The target is a group 1 truncated hemoglobin from Pseudomonadota: MTDKTLYERLGGAYAIATAADYLIDRLHTNATINNLNPKVKDFHSAQYKAGYKFMVTAWCIEATGGPKCYPGRDMFESHKHLSLTDYEFDVTAHEIRNTLYQLGVPPQEISEFMDIIERYRGKVLSRV

The starting binder is an antibody Fv: VH: QVQLVQSGAEVKKPGSSVKVSCKASGGTFSNYAVSWVRQAPGQGLEYLGWIFPIFDITKYNEKFKGRVTITADKSTSTAYMELSSLRSEDTAVYYCARDDFPLYTNQIEQYWGQGTMVTVSS VL: DVVMTQSPLSLPVTLGQPASISCRSSQSQSGLLQLLFLYWFQQRPGQSPRRLIYKASERDSGVPDRFSGSGSGTDFTLKISRVEAEDVGVYYCMQHHNDQPTFGQGTKLEIK

A model of the two together, with the target as the first chain:
């Protein structure tokens, strides 16, 4: 039991930005993800990387209980054009979990973050 | 070449406020955090707070909570630090610094302003 | 707050000889994430500070390779392999946990 938000327990804005940096680099080079969806592969080009890292960072800050700073569209609107599948979601979620593990995030905080990710499955897959 | 230029030295009376500016030339603040650090004469470095303008996030050192206000004007690439209820212990050189945010540049550089001496005396 | 303790606070060194500065954190910085926020700064006389090292061991752009950082957990070290006259100044470690950075007290490097 802790009085701190998940945002604070993850280490704040700099820590979340670092985690997003590692994650996006891993996602952009993940052959499984890139081979599964041509629209996702097209987005994983060098020209979009910095903007994507920024957007993921802002989303994660807000989603974990930090300041409201996410300037983008909700998860349904931002993903509906990708026609993502459950498998594509699962591969991405696995990468997220592995990134947090490799960064030394404790198991409780990993589990809490992955629960947040899972709550967005419906919106990301356009089921809402 | 990015250069951070701070406003000039100030002499203030106890109980008043000071506002120091930090303007980026040859670059921008928008993708970077701007930090404020002070150094009392003969002393070490002390962190005041930072702002990350693109996220609209500001964070303060809890020691100064309630007395420090940090803002930024993205259109002029200028950050501001205001310290209120000044005491003689606040006499210091005040620095701004632009921190590279690790995600948004391949260059690992940090830029510091020249410093602003603030003297608090009766 | 995380307290960063430097040793020594004063470091007289003969030109051309190595120098070593230690920094100890009051909280263990285990795990890769915590190492990413350990920094070293140099402040030459009359100048603004300058970052030398980030991520505990990575040199900033333009920093000579005679400077190196190492360490993990609670113990971190800055080394200068051969001290030059321009290295005179004060060196600070800093950590950045939960967006609340704290500096060490500083180590004044002087030429004997």
């Amino acid at each position: 039991m802790t009085d701190k938000t998940l945002y604070e327990r993850l280490g704040g804005a700099y820590a979340i930005a670092t985690a997003a940096d590692y994650l996006i680099d891993r996602l952009h080079t993940n052959a499984t993800i890139n081979n599964l969806n041509p629209k996702v592969k097209d987005f994983h080009s060098a020209q979009y990387k910095a903007g994507y890292k920024f957007m993921v960072t802002a989303w994660c800050i807000e989603a974990t209980g930090g300041p409201k700073c996410y300037p983008g569209r909700d998860m349904f609107e931002s993903h509906k054009h990708l026609s993502l599948t459950d498998y594509e979601f699962d591969v991405t979620a696995h990468e997220i979990r592995n990134t947090l593990y490799q960064l030394g995030v404790p198991p409780q905080e990993i589990s809490e973050f992955m629960d947040i990710i899972e709550r967005y499955r419906g919106k990301v897959l356009s089921r809402v | 070449q990015v250069q951070l230029v701070q406003s000039g030295a100030e002499v203030k009376k106890p109980g008043s406020s000071v506002k120091v500016s930090c303007k980026a030339s040859g670059g921008t603040f928008s993708n970077y955090a701007v930090s404020w650090v002070r150094q009392a004469p003969g002393q070490g470095l002390e962190y005041l707070g930072w702002i990350f303008p693109i996220f609209d996030i500001t964070k303060y050192n809890e020691k100064f909570k309630g007395r420090v206000t940090i803002t930024a004007d993205k259109s002029t690439s200028t950050a501001y630090m205001e310290l209120s209820s000044l005491r003689s212990e606040d006499t210091a050189v005040y620095y701004c610094a632009r921190d590279d945010f690790p995600l948004y540049t391949n260059q690992i550089e940090q830029y510091w302003g020249q410093g602003t001496m603030v003297t608090v005396s009766s | 707050d995380v307290v960063m303790t430097q040793s020594p606070l004063s470091l007289p060194v003969t030109l051309g000889q190595p120098a070593s500065i230690s920094c100890r954190s009051s909280q263990s910085q285990s795990g890769l994430l915590q190492l990413l926020f350990l920094y070293w700064f140099q402040q030459r006389p009359g100048q603004s500070p300058r970052r030398l090292i980030y991520k505990a061991s990575e040199r900033d752009s333009g920093v000579p390779d005679r400077f190196s950082g190492s360490g993990s957990g609670t113990d971190f070290t800055l080394k200068i392999s051969r001290v030059e006259a321009e290295d005179v100044g004060v060196y600070y470690c800093m950590q950045h946990h939960n967006d609340q950075p704290t500096f060490g007290q500083g180590t004044k490097l002087e030429i004997k």

The site is largely helical. Target Tyr14 lies among VH Trp50, VH Phe101, VL Phe37 and VL His96, while CDR-H2 covers a patch around target Phe54 and CDR-L1 reaches target Leu103. All structures and binding effects here are computed, and only experiments could confirm them. Residues are numbered sequentially along each chain, and each round modifies the incumbent, the best design so far.

Round 1. What does VL H96S, in CDR-L3, do to the starting design?

Prediction: It destabilizes the complex, so the start remains the incumbent. Histidine rests against target Tyr14, and serine is probably too short to do so. The variant has no reliable modelled pose against which to check this.

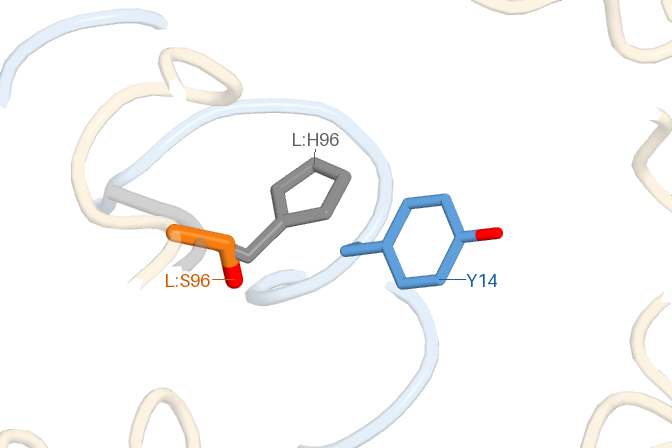
VL H96S beside target Tyr14, with the old side chain gray, the new one orange and the target blue. In every panel, a dashed line is a polar contact in that particular model; the discussion ignores those that don't recur across predictions.

Round 2. How does the design respond to VL D99M, in the same loop?

Prediction: The complex is strongly destabilized. Aspartate lies against target Gly12 and Ala13 and hydrogen-bonds to the backbone of Ala13 and Tyr14. Methionine's placement is uncertain, but its nonpolar side chain is a poor substitute for a carboxylate in such bonds.

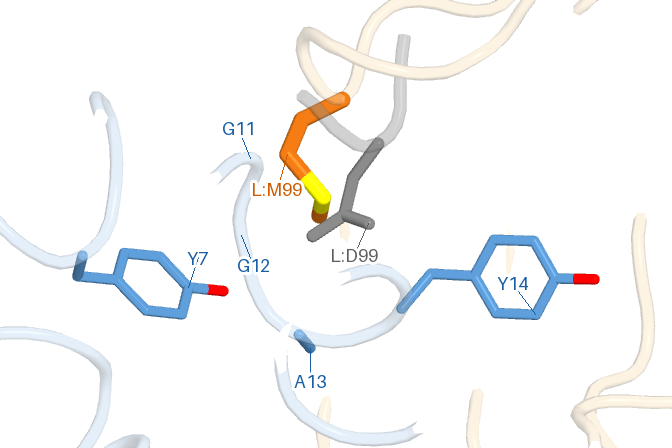
VL D99M with target Gly12, Ala13 and Tyr14.

Round 3. What about VL D99N, which keeps the shape and removes the charge?

Prediction: This also destabilizes the complex greatly, and no dependable pose emerges. Aspartate's backbone partners lie at the start of a target helix, where exposed NH groups favor a negative charge. A neutral amide plausibly caps that helix less well.

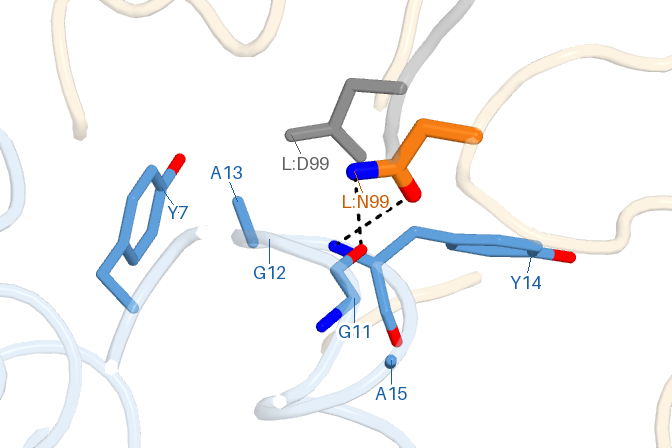
VL D99N with target Gly11 through Ala15.

Round 4. What follows from combining VH F29L/L103S, in CDR-H1 and CDR-H3, with VL H96F?

Prediction: Stability is about unchanged, and the incumbent stays. VH position 29 has no lasting target contact either way. VH Leu103 meets target Ala17, Ala20, Asp21 and Lys53, whereas serine only grazes the last two. VL Phe96 keeps the contact with target Tyr14, while VH Phe55 gains target Cys69 and VH Phe101 gains target Thr18. Losses and gains may cancel, but the individual effects cannot be separated.

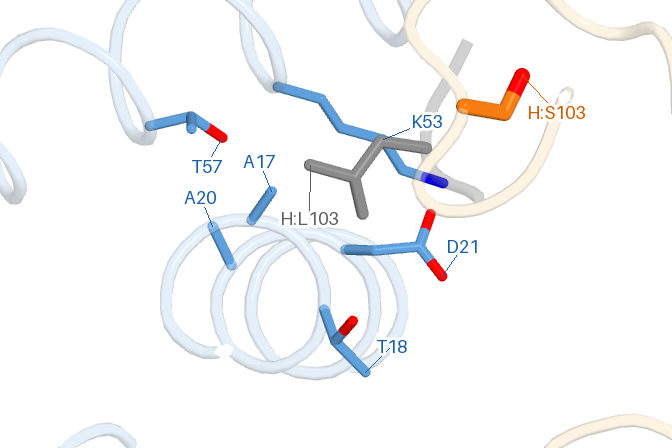
VH L103S with target Ala17, Ala20, Asp21 and Lys53.

Round 5. What happens when VL G31I adds a branched side chain to CDR-L1?

Prediction: It makes no clear difference and is not kept. Glycine brushes target Leu103 and Gly104, and isoleucine finds no consistent partner. New contacts from VH Phe55 to target Ile61 and Cys69 bring no evident benefit.

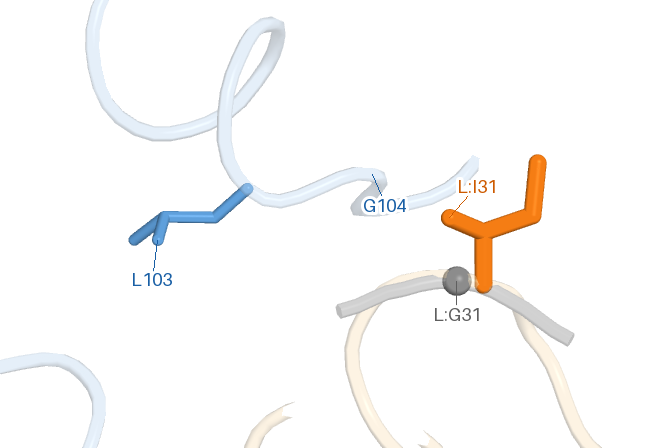
VL G31I with target Leu103 and Gly104.

Round 6. How does VL L33F, further along CDR-L1, compare?

Prediction: It stabilizes the complex and becomes the incumbent. Leucine contacts target Ala15, while phenylalanine reaches Thr18 and Leu103 as well. The larger ring probably fills more of the mostly nonpolar space between these helical residues. Elsewhere, VH Phe55 picks up target Cys69.

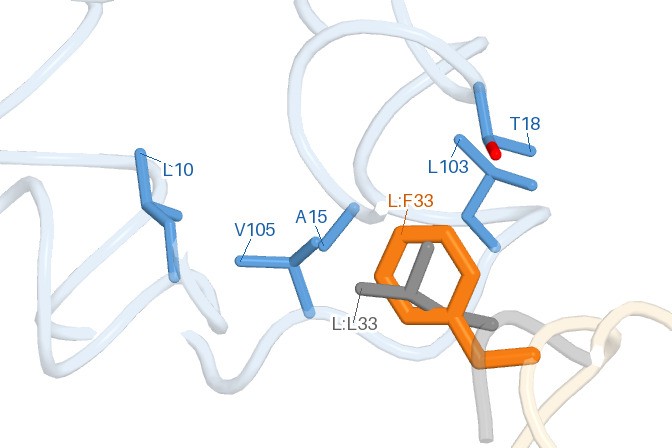
VL L33F with target Ala15, Thr18 and Leu103.

Round 7. With VL Phe33 in place, what is the effect of VL S30R in the same loop?

Prediction: The complex is stabilized further, and arginine is carried forward. Serine only skims target Leu103 and Gly104, whereas arginine lies against the loop residues Gly104 and Pro106. No salt bridge appears, so its reach may matter more than its charge.

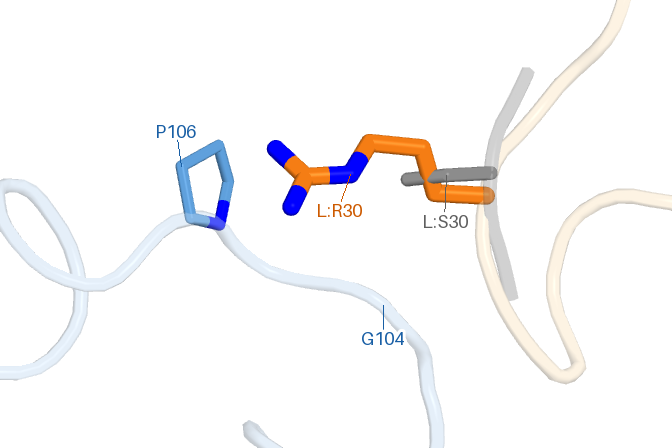
VL S30R with target Gly104 and Pro106.

Round 8. What does VL D99Y, an aromatic substitution in CDR-L3, do to this incumbent?

Prediction: It destabilizes the complex severely. The variant cannot be placed with confidence, but a bulky neutral ring is unlikely to reproduce aspartate's bonds to the backbone of target Ala13 and Tyr14. As with methionine and asparagine, the missing carboxylate is the likely cause.

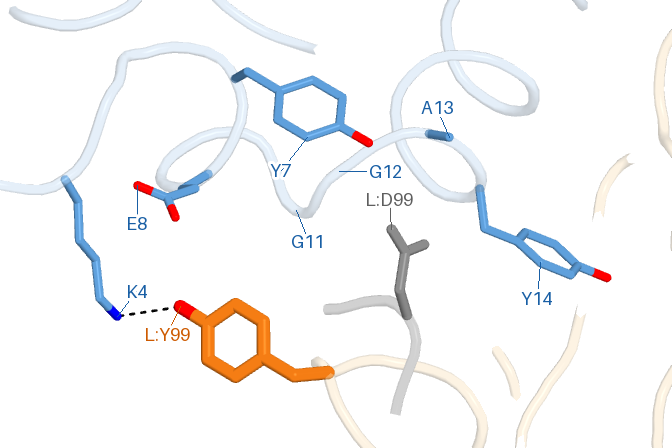
VL D99Y with target Tyr7, Gly12, Ala13 and Tyr14.

Round 9. How does VH F101M, in CDR-H3, fare?

Prediction: The substitution is destabilizing. Phenylalanine touches target Tyr14 and Ala17, and methionine retains only Tyr14, suggesting that a flat ring covers this helix face better. Other contacts shift too: VL Arg30 loses target Gly104, VL Phe33 trades target Thr18 for Val105, and VH Ala33 gains target Tyr14.

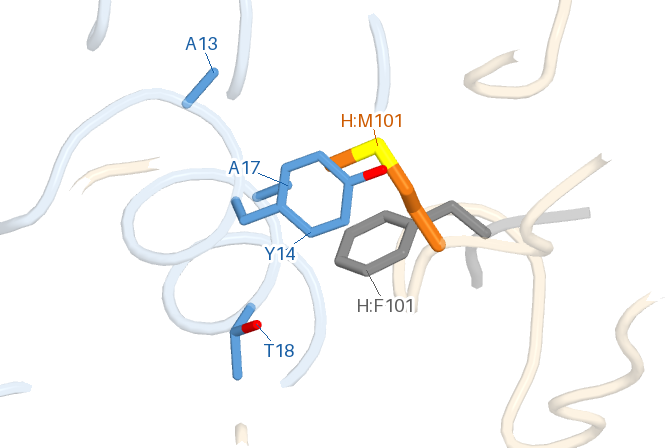
VH F101M with target Tyr14 and Ala17.

Round 10. What results from VH F101Y/Y104V in CDR-H3 together with VL G31A?

Prediction: Together they destabilize the complex. VH Tyr101 keeps target Tyr14 and adds a hydrogen bond to Thr18, but loses Ala17. VH Val104 gives up tyrosine's contact with target Phe54. VL Ala31 makes no steady contact, and neighboring Leu32 loses target Tyr22 and a backbone hydrogen bond to Gln102. Any of the substitutions could be responsible.

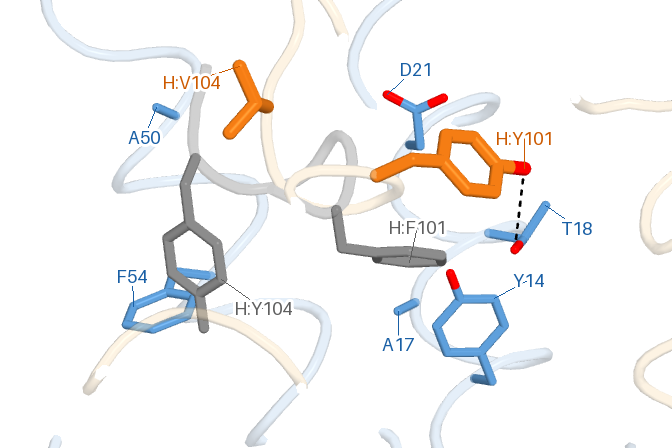
VH F101Y/Y104V with target Tyr14, Ala17, Thr18 and Phe54.

Round 11. What if VL F33L restores the original leucine while VL Arg30 stays?

Prediction: The reversal destabilizes the complex, so phenylalanine is retained. In the incumbent it contacts target Ala15, Thr18 and Leu103 and shares a backbone hydrogen bond with Leu103. Leucine merely grazes Thr18 and Leu103. VL Arg30 and Leu32 also lose contacts, so in this setting the ring seems to help seat the whole loop.

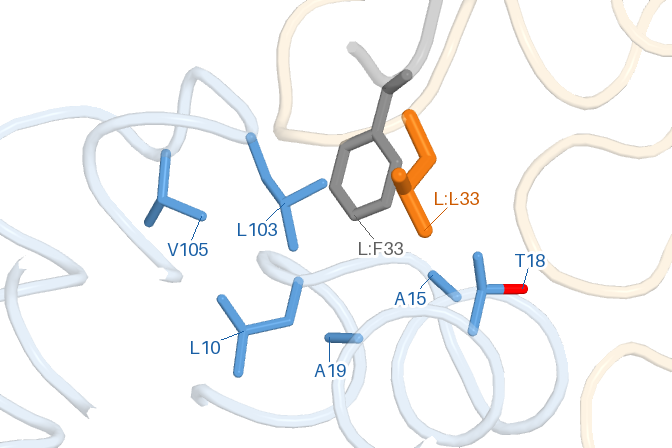
VL F33L with target Ala15, Thr18 and Leu103.

Round 12. What is the consequence of VL L32S, next door in CDR-L1?

Prediction: A large destabilization follows. Leucine nestles against target Tyr22, Gln102 and Leu103, with backbone hydrogen bonds to the latter two. Serine keeps only a faint touch on Leu103, while VL Arg30 loses target Gly104 and VL Phe33 loses target Thr18. The hydrophobic side chain probably anchors the loop where the two backbones can pair.

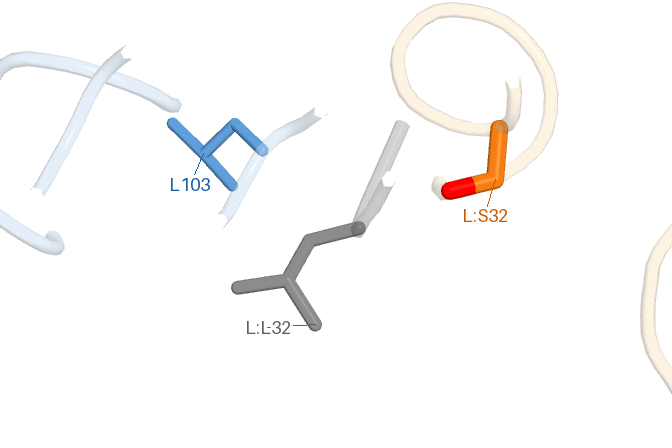
VL L32S with target Leu103, the old binder laid onto the new pose.

Round 13. How does a positive charge in CDR-L1, from VL G31K, affect the complex?

Prediction: It destabilizes it. Glycine lightly touches target Gln102, Leu103 and Gly104, whereas lysine settles on nothing. VL Leu32 loses target Tyr22 and its bond to Gln102, and VL Arg30 loses target Gly104, although VL Phe33 gains target Leu10. Glycine may permit the loop's present fit; isoleucine was tolerated in round 5, when those lost contacts had yet to form.

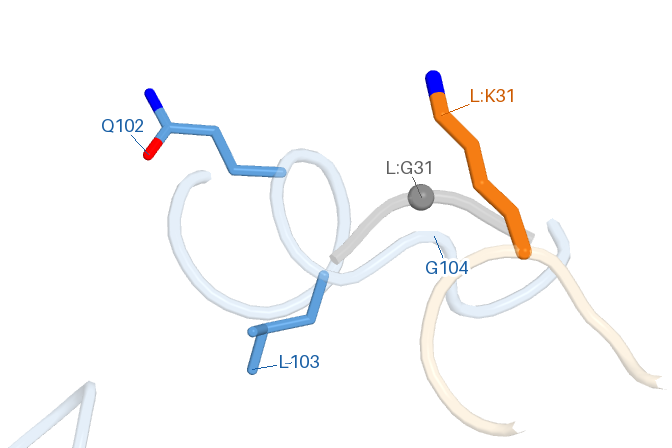
VL G31K with target Gln102, Leu103 and Gly104.

Round 14. What comes of VL F37L/K55S/H96L, one substitution in each VL CDR?

Prediction: The set destabilizes the complex and is dropped. VL Phe37 covers target Tyr14, Ala15 and Thr18, while leucine scarcely reaches Tyr14 and Thr18. VL Ser55 loses lysine's marginal contact with target Tyr22, and VL Leu96 still meets target Tyr14. CDR-L1 backbone bonds from Leu32 to target Gln102 and from Phe33 to target Leu103 also disappear. Losing the ring at position 37 is a plausible cause, though it is not tested alone.

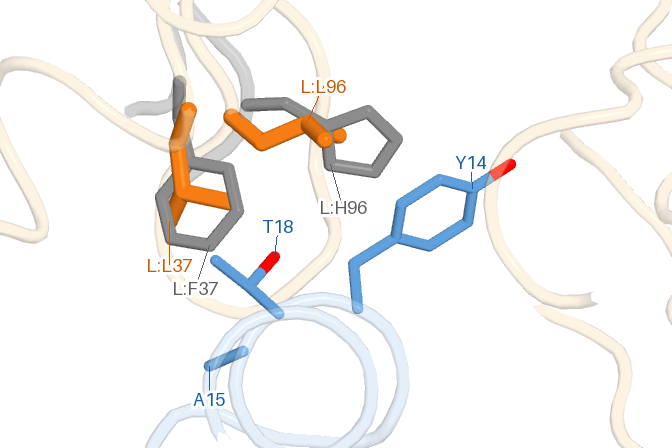
VL F37L/H96L with target Tyr14, Ala15 and Thr18.

Round 15. How does VH L103S behave in combination with VL F33L/H96I?

Prediction: The combination stabilizes the complex and becomes the incumbent. VH Ser103 gives up leucine's contacts with target Ala17, Lys53 and Thr57. VL Leu33 keeps the packing and backbone bond with target Leu103 but loses Ala15 and Thr18. VL Ile96 takes histidine's place against target Tyr14. Elsewhere, VH Asn31 gains target Phe54 and VL Phe37 loses target Thr18.

These contacts do not readily explain the gain, especially as VL F33L alone is predicted to destabilize the complex. Isoleucine may suit Tyr14 better, or serine may let CDR-H3 settle differently, but neither substitution is isolated.

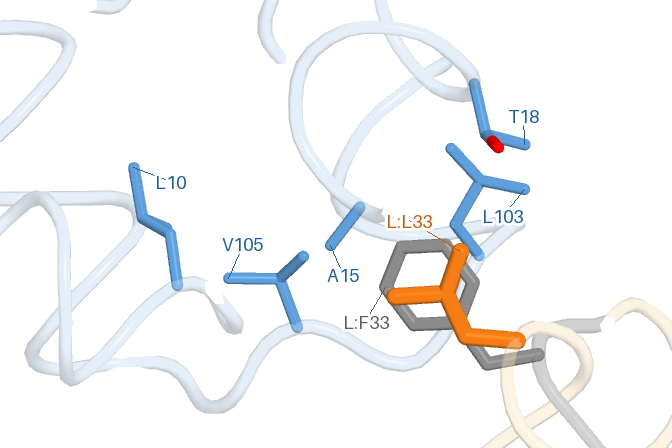
VL F33L with target Ala15, Thr18, Leu103 and Val105.

The round 15 design is the best overall and is predicted to form a far more stable complex than the start, from which it differs by VH L103S and VL S30R/H96I: VH: QVQLVQSGAEVKKPGSSVKVSCKASGGTFSNYAVSWVRQAPGQGLEYLGWIFPIFDITKYNEKFKGRVTITADKSTSTAYMELSSLRSEDTAVYYCARDDFPSYTNQIEQYWGQGTMVTVSS VL: DVVMTQSPLSLPVTLGQPASISCRSSQSQRGLLQLLFLYWFQQRPGQSPRRLIYKASERDSGVPDRFSGSGSGTDFTLKISRVEAEDVGVYYCMQIHNDQPTFGQGTKLEIK

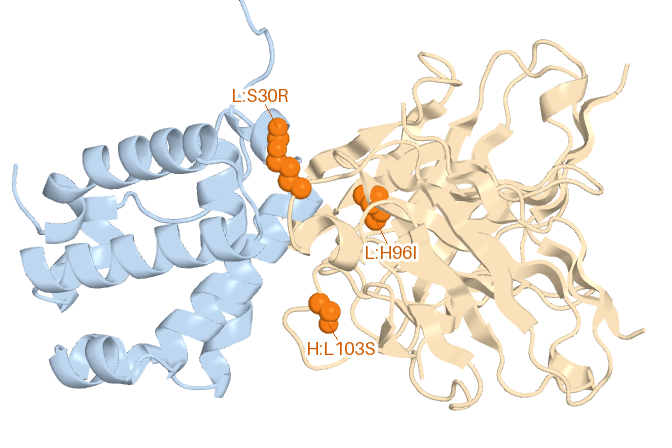
The whole final complex, with the target pale blue, the binder pale orange and side chains that differ from the start as orange spheres.

For this target, the predictions favor aspartate at VL 99, bonded to the backbone of target Ala13 and Tyr14. Around Tyr14 they favor an aromatic enclosure, supplied by VH Trp50, Phe52 and Phe101 and VL Phe37, plus a substantial side chain at VL 96, isoleucine in the best design. The patch around target Phe54 is covered by nonpolar VH Ile54, Phe55 and Ile57, along with VH Tyr104, which also hydrogen-bonds to target Thr57 and the backbone of Ala17.

Near target Leu103, the predictions favor a closely seated CDR-L1, with a long arginine at VL 30, glycine at 31 and a leucine anchor at 32. VL 33 depends on context: phenylalanine is preferred in single substitutions, yet leucine serves in the best combination. The changes to avoid most are replacing the carboxylate at VL 99 and making VL 32 small and polar, followed by serine at VL 96, methionine at VH 101 and lysine at VL 31.